Designing a minibinder for a Cyclobacteriaceae four helix bundle protein

Target, a four helix bundle protein from Cyclobacteriaceae (possibly one domain of it): MHNFKELKVWQKAVDLAVKIYTVTKSFPVKEKFGLFSQMRRAGVSISSNIAEGCAKTSSKSFVNSLKVSLDESFEFETQLIISERVGILDPEIGKEMETDLSEIQRMIMGLKTSLEAKS

Starting binder: RPRSSFSDAEVRELYALARRQQEARGEDVAWLDNPKAKRIFAQFLDAMADTDMSDDELPRQFAIHFAADFR

This is the structural model for those sequences.
Amino acid sequence: MHNFKELKVWQKAVDLAVKIYTVTKSFPVKEKFGLFSQMRRAGVSISSNIAEGCAKTSSKSFVNSLKVSLDESFEFETQLIISERVGILDPEIGKEMETDLSEIQRMIMGLKTSLEAKS
Amino acid sequence: RPRSSFSDAEVRELYALARRQQEARGEDVAWLDNPKAKRIFAQFLDAMADTDMSDDELPRQFAIHFAADFR
């Protein structure tokens, strides 16, 4: 039984997803049904795929779930950059979220690399 | 301010901390005597060097991810 809730990377990814919902509450209603809806989905998917990977019985299956999580993180990052450039996301909030996301990405990559190396 | 690697001394100290943490939790520590586990631990530390995980957290996270693989 995997204790995915004890994983630091999962905890940080959940915190980021919560922040996405908080931040998007303050933006114009018109924008909330387009790009921000996509950001919320992608942000939640980062943590969801880490947790799903913990249910797997092999390191290879876990690595595959981490790959999907990392892919979702790049999608979210692109959406974050777009929202900053179109002026709907405060640049200071955007920078803070980029910092949090980059830390999560480094942890996912480091974990994936370590799991691949243990063979 | 990326950390590029851990020294051999740092690896030894953090590996000893992994053992102490597992003992304090009442966990089996025999898997830490596996030389492959120590090698993977050094690689894990290097892979996580550019993260904000503390020295206390790194050995704990390693055990969560890897202990079952070496038993």
């Amino acid at each position: 039984m995997h204790n995915f809730k004890e994983l630091k990377v999962w905890q940080k990814a959940v915190d980021l997803a919560v922040k996405i919902y908080t931040v998007t509450k303050s933006f114009p209603v018109k924008e909330k049904f387009g790009l921000f809806s996509q950001m919320r989905r992608a942000g939640v998917s980062i943590s969801s795929n880490i947790a799903e990977g913990c249910a797997k019985t092999s390191s290879k299956s876990f690595v595959n779930s981490l790959k999907v999580s990392l892919d979702e993180s790049f999608e979210f990052e692109t959406q974050l950059i777009i929202s900053e450039r179109v002026g709907i996301l405060d640049p200071e909030i955007g920078k803070e979220m980029e910092t949090d996301l980059s830390e999560i990405q480094r942890m996912i990559m480091g974990l994936k690399t370590s799991l691949e190396a243990k063979s | 301010r990326p950390r590029s690697s851990f020294s051999d001394a740092e690896v030894r100290e953090l590996y000893a901390l992994a053992r102490r943490q597992q003992e304090a939790r009442g966990e089996d520590v025999a898997w830490l005597d596996n030389p492959k586990a120590k090698r993977i631990f050094a690689q894990f530390l290097d892979a996580m060097a550019d993260t904000d995980m503390s020295d206390d957290e790194l050995p704990r996270q390693f055990a969560i991810h890897f202990a079952a693989d070496f038993r």

Nothing here is measured: all structures and binding outcomes are computational predictions.

1. Where does I40Y + T51P stand in predicted binding relative to the starting design, our first incumbent? Prediction: behind it. In the incumbent, I40 in helix 2 lies against target A117 and K118, and loop residue T51 against target R106 and M107. The variant cannot be placed reliably, so its contacts are unknown. Tyrosine adds bulk and proline restricts the backbone, and either could be responsible.

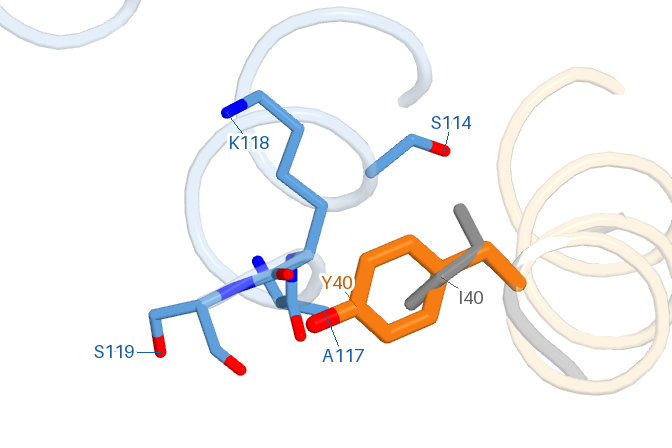
I40Y overlaid on the incumbent's pose near target S114, A117 and K118, with the old side chain gray, the new one orange and target residues blue. In every panel, a dashed line is a polar contact in that particular model; the description keeps to bonds found in a majority of the models.

2. Can D50E + D52E be regarded as beneficial for engaging the target? Prediction: no, it is detrimental. Both loop aspartates hydrogen-bond through the backbone, D50 with target R106 and D52 with target E103, and they form salt bridges with target R106 and K12 respectively. Glutamate keeps the charge but reaches one carbon farther, which may upset this geometry. No dependable pose emerges to show whether it does.

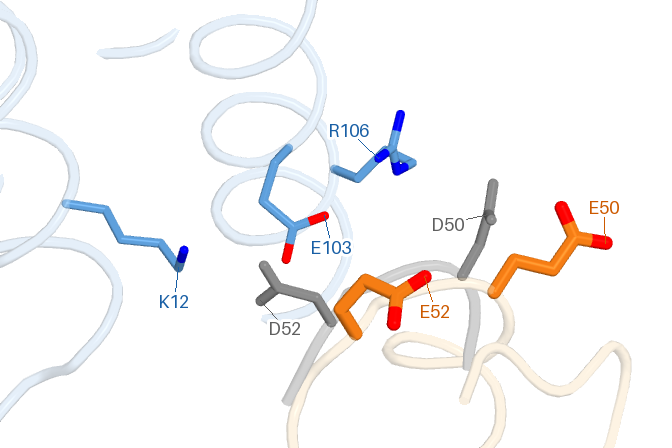
D50E + D52E overlaid on the incumbent's pose, with target K12, E103 and R106.

3. Is K36F + E57L expected to improve binding, or is it a liability? Prediction: it is a liability. K36 in helix 2 hydrogen-bonds to the backbone of target K118, while E57 in helix 3 only grazes target K8. Two charged side chains become hydrophobic, and phenylalanine cannot donate lysine's hydrogen bond. The variant's position is uncertain, and the two effects cannot be separated.

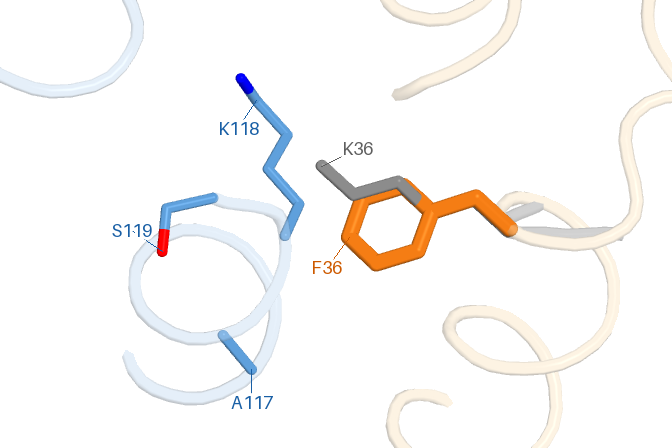
K36F overlaid on the incumbent's pose, with target A117, K118 and S119.

4. Suppose we introduce I40W + M48T: what happens to modelled binding? Prediction: it decreases. Both sites are in helix 2, where I40 meets target A117 and K118 and M48 stretches across target M107, G110 and L111. Threonine may be too short and polar for that patch, or tryptophan too large for position 40. Without a credible pose, both remain conjecture.

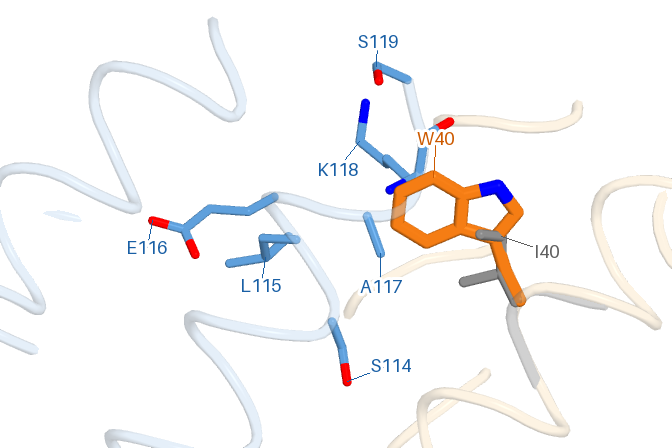
I40W overlaid on the incumbent's pose, with the target stretch from S114 to S119.

5. How does M48I + R60F compare with the incumbent in predicted binding? Prediction: it falls behind. M48 covers target M107, G110 and L111, and R60 in helix 3 just brushes target E6. Isoleucine stays hydrophobic but lacks methionine's flexible reach, while phenylalanine removes a positive charge near an acidic residue. Either might matter, and the modelled complex is too uncertain to tell.

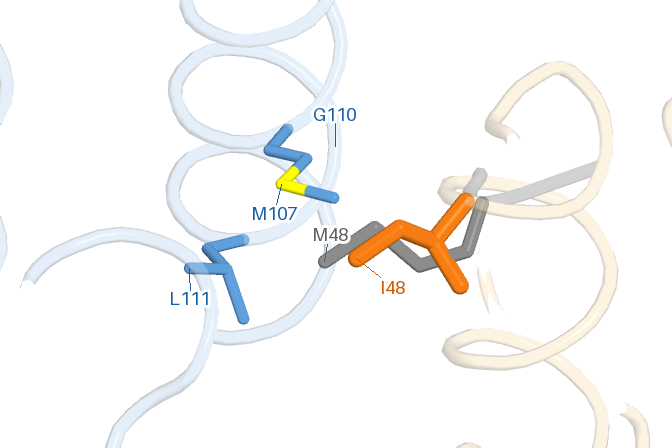
M48I with target M107, G110 and L111.

6. Should Q43Y be expected to help the binder engage the target? Prediction: no, it is detrimental. Q43 in helix 2 makes only glancing contact with target S114 and A117, and the tyrosine variant has no trustworthy placement. The ring may be awkward at the edge of the interface, but such faint contacts do not explain the loss.

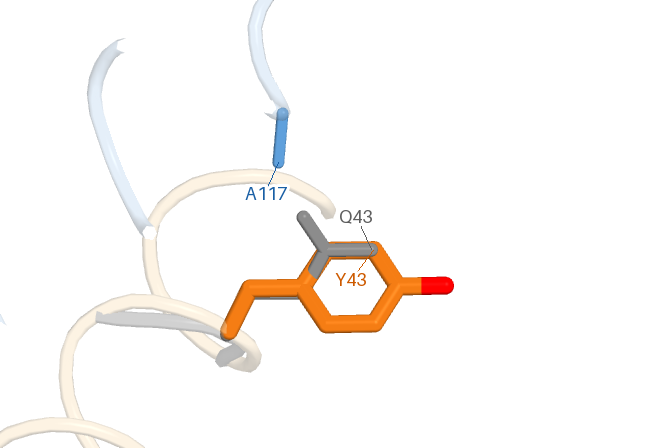
Q43Y overlaid on the incumbent's pose, with target A117.

7. Does T51H improve computed binding, or is it a liability? Prediction: it is a liability. T51 nestles against target R106 and M107, and with histidine there the binder finds no convincing pose. Since this swap comes alone, the loss belongs to position 51. A small threonine probably fits this loop better than a ring, which is also consistent with round 1.

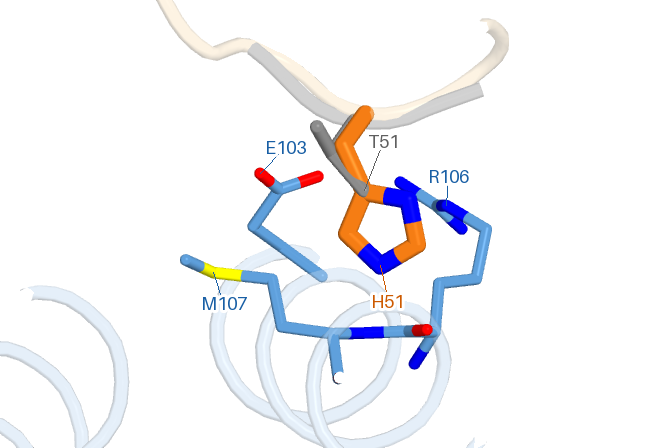
T51H overlaid on the incumbent's pose, with target E103, R106 and M107.

8. If we introduce A47N, what happens to predicted binding? Prediction: it increases. A47 in helix 2 touches only target G110. Asparagine keeps that contact, reaches target T113 and hydrogen-bonds to target S114. Glycine's lack of a side chain probably leaves room for an amide to meet these nearby polar residues. Elsewhere, binder R60 gains a salt bridge with target E6, and binder M48 loses touch with target L111. A47N is carried forward.

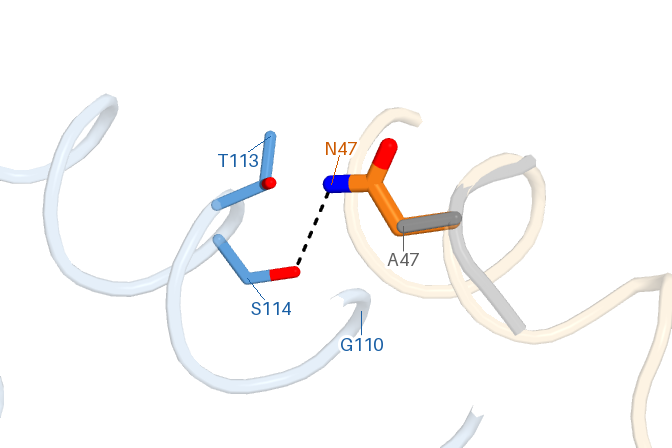
A47N with target G110, T113 and S114.

9. Where does F44Y + A68S stand against the new incumbent in modelled binding? Prediction: ahead of it. In helix 2, Y44 rests against target S114 just as F44 does, and position 68 in helix 3 has no lasting target contact with either side chain. Binder E57 loses its contact with target K8, and the R60 salt bridge disappears. Each swap adds a hydroxyl, but the contacts do not account for the gain, and neither can be credited alone. Both are carried forward.

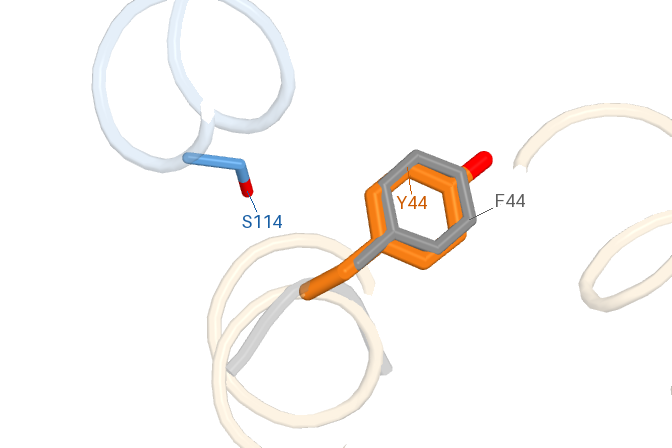
F44Y with target S114.

10. Can Q61R be regarded as beneficial for engaging the target? Prediction: no, it is strongly detrimental. Q61 in helix 3 hydrogen-bonds to the backbone of target E6 and K8 and lies against target L7 and K8. The arginine variant cannot be placed with any assurance. Glutamine's amide can both donate and accept hydrogen bonds, whereas arginine is longer, only donates, and brings positive charge near target K8, so it probably suits this site poorly.

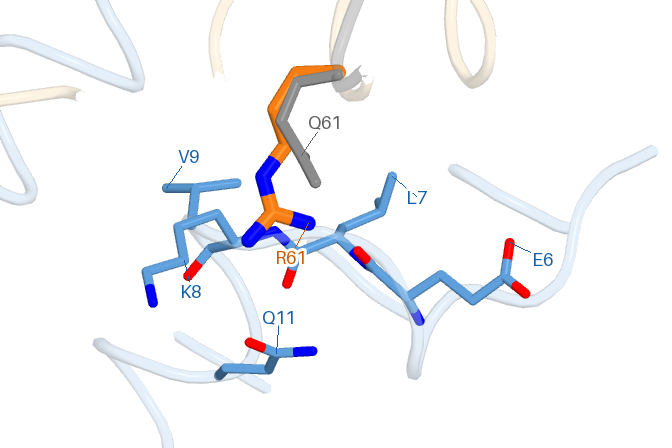
Q61R overlaid on the incumbent's pose, with target E6, L7, K8, V9 and Q11.

11. Is I40T + Q61H expected to improve binding, or is it a liability? Prediction: it is a severe liability. I40 now touches only target K118, and Q61 holds the backbone of target E6 and K8. Threonine offers less hydrophobic surface, and histidine's rigid ring may miss the amide's hydrogen bonds. No reliable pose results. Round 10 makes position 61 a suspect, though I40T may contribute.

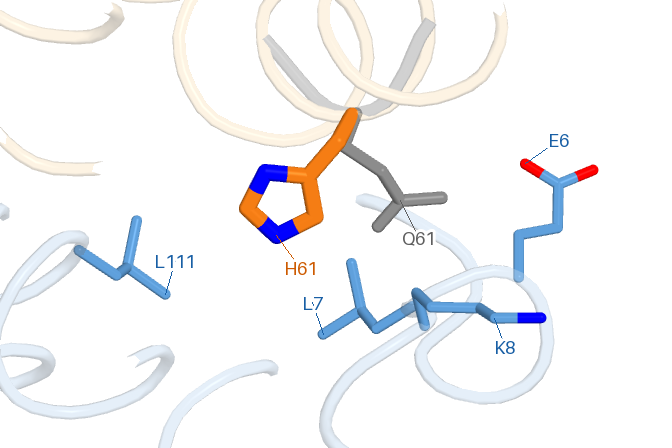
Q61H overlaid on the incumbent's pose, with target E6, L7, K8 and L111.

12. Suppose we introduce Y44F + M48W: what happens to computed binding? Prediction: it decreases sharply. Y44 sits against target S114 and M48 against target M107 and G110, and the variant's placement is unresolved. Earlier incumbents dock with F44, so crowding by tryptophan seems the likelier cause. However, undoing a swap from round 9 may also carry a cost.

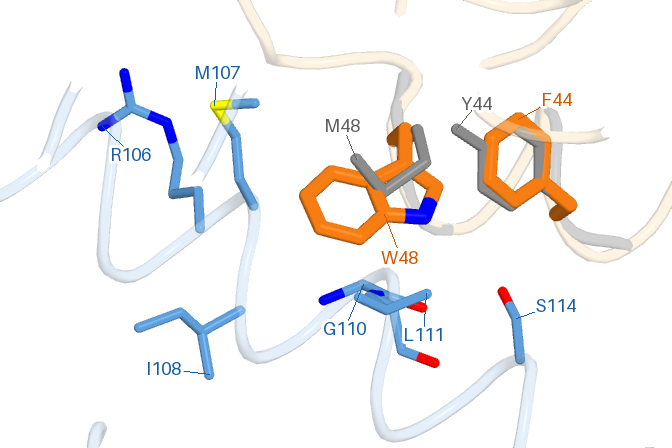
Y44F + M48W overlaid on the incumbent's pose, with target M107, G110, L111 and S114.

13. How does R25N + D52E compare with the incumbent in predicted binding? Prediction: it falls far behind. R25 in helix 1 forms a salt bridge with target E6, which neutral asparagine cannot replace. D52 has a backbone hydrogen bond with target E103 despite their like charges, and a longer acid might sharpen the repulsion. No firm pose is found, and as in round 2, D52E has a partner that could share the blame.

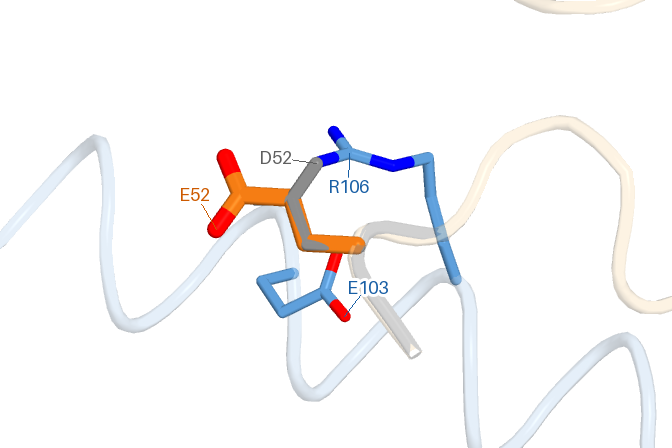
D52E overlaid on the incumbent's pose, with target E103 and R106.

14. Should K36H be expected to help the binder engage the target? Prediction: no, it is highly detrimental. K36 has no persistent target contact in this incumbent, although it hydrogen-bonds to target K118 in the starting design. The histidine variant has no dependable binding position. The contacts leave this unexplained; lysine may support helix 2 or make fleeting interactions.

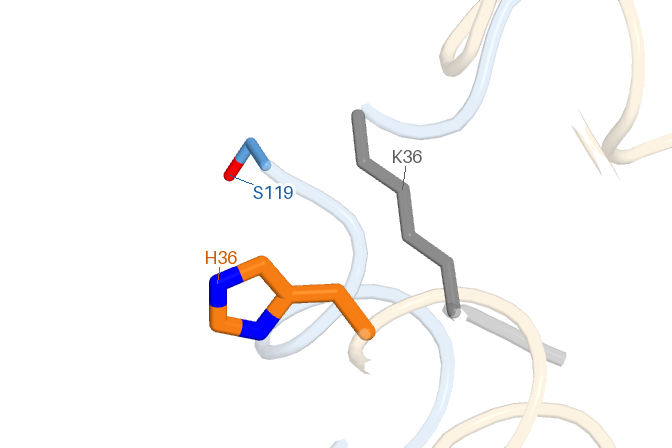
K36H with target S119.

15. Does D69L improve modelled binding, or is it a liability? Prediction: it is a serious liability. D69 in helix 3 lies against target K118 and forms a salt bridge with it. Leucine has a similar branched shape but no charge, and the variant does not settle into a credible pose. Losing the charge pairing is a plausible cause.

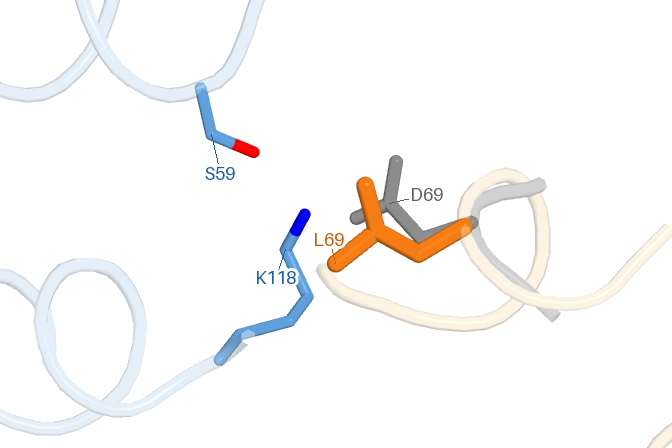
D69L overlaid on the incumbent's pose, with target S59 and K118.

16. If we introduce R12E + I64V, what happens to predicted binding? Prediction: it drops steeply. I64 in helix 3 contacts target E6 and L7, while R12 in helix 1 has no steady partner on the target. Valine is one carbon smaller and may leave a gap, and the charge reversal could disturb the binder itself. With the pose in doubt, neither can be singled out.

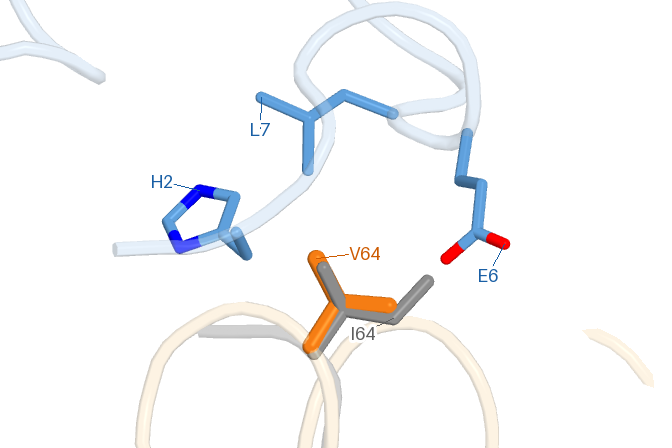
I64V overlaid on the incumbent's pose, with target H2, E6 and L7.

17. Where does H65I stand relative to the incumbent in computed binding? Prediction: far ahead. H65 in helix 3 lies among target L7, F62 and L111. Isoleucine keeps L7 and L111 and trades F62 for target L115, so a cluster of leucines now meets an aliphatic side chain, probably a better match than polar histidine. Binder Y44 and M48 also gain contact with target L111, and binder E57 with target K8, suggesting a snugger fit overall. H65I is carried forward.

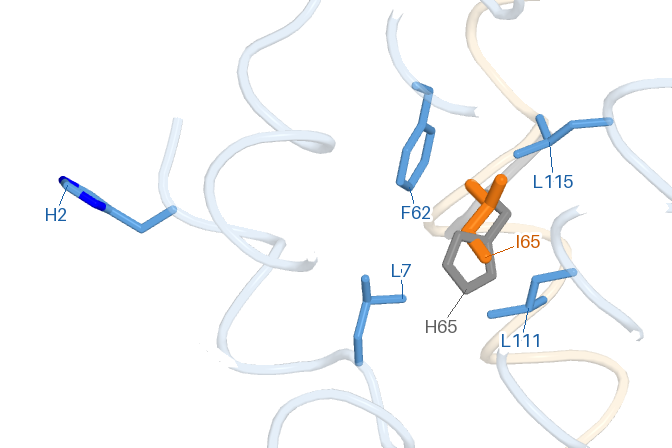
H65I with target L7, F62, L111 and L115.

The best design carries F44Y + A47N + H65I + A68S. It has a confidently modelled interface and is predicted to bind far better than the starting design.

Final binder: RPRSSFSDAEVRELYALARRQQEARGEDVAWLDNPKAKRIFAQYLDNMADTDMSDDELPRQFAIIFASDFR

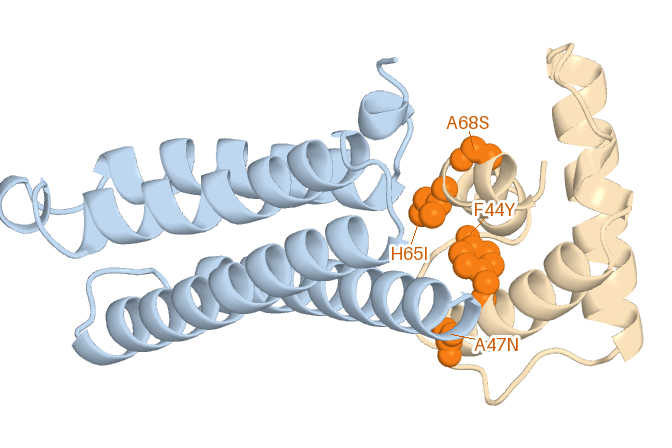
The whole final complex, with the target pale blue, the binder pale orange and the side chains that differ from the start as orange spheres.

What does this target want from a binder? The predictions favor hydrophobic side chains from helices 2 and 3 over its nonpolar surface: isoleucine at binder position 65 against target L7, L111 and L115, with I64 and F66 alongside, methionine at 48 across target M107, G110 and L111, and an aromatic ring at 44. Tyrosine there succeeds together with A68S, so its own contribution is unknown.

Around that core, the predictions favor well-fitted polar groups: asparagine at 47 for target S114, glutamine at 61 for the backbone of target E6 and K8, and aspartate at 69 beside target K118, although that salt bridge is absent from the final model. The binder's D50, T51 and D52 loop follows target E103, R106 and M107. Binder R25 and R60 pair with target E6, and binder E57 with target K8.

The clearest swaps to avoid are those predicted to weaken binding on their own: Q61R, K36H and D69L by a wide margin, and also Q43Y and T51H. Replacing I40 or M48, or lengthening the loop aspartates, fares badly each time too, but always in paired swaps, so the case for keeping those residues is less certain.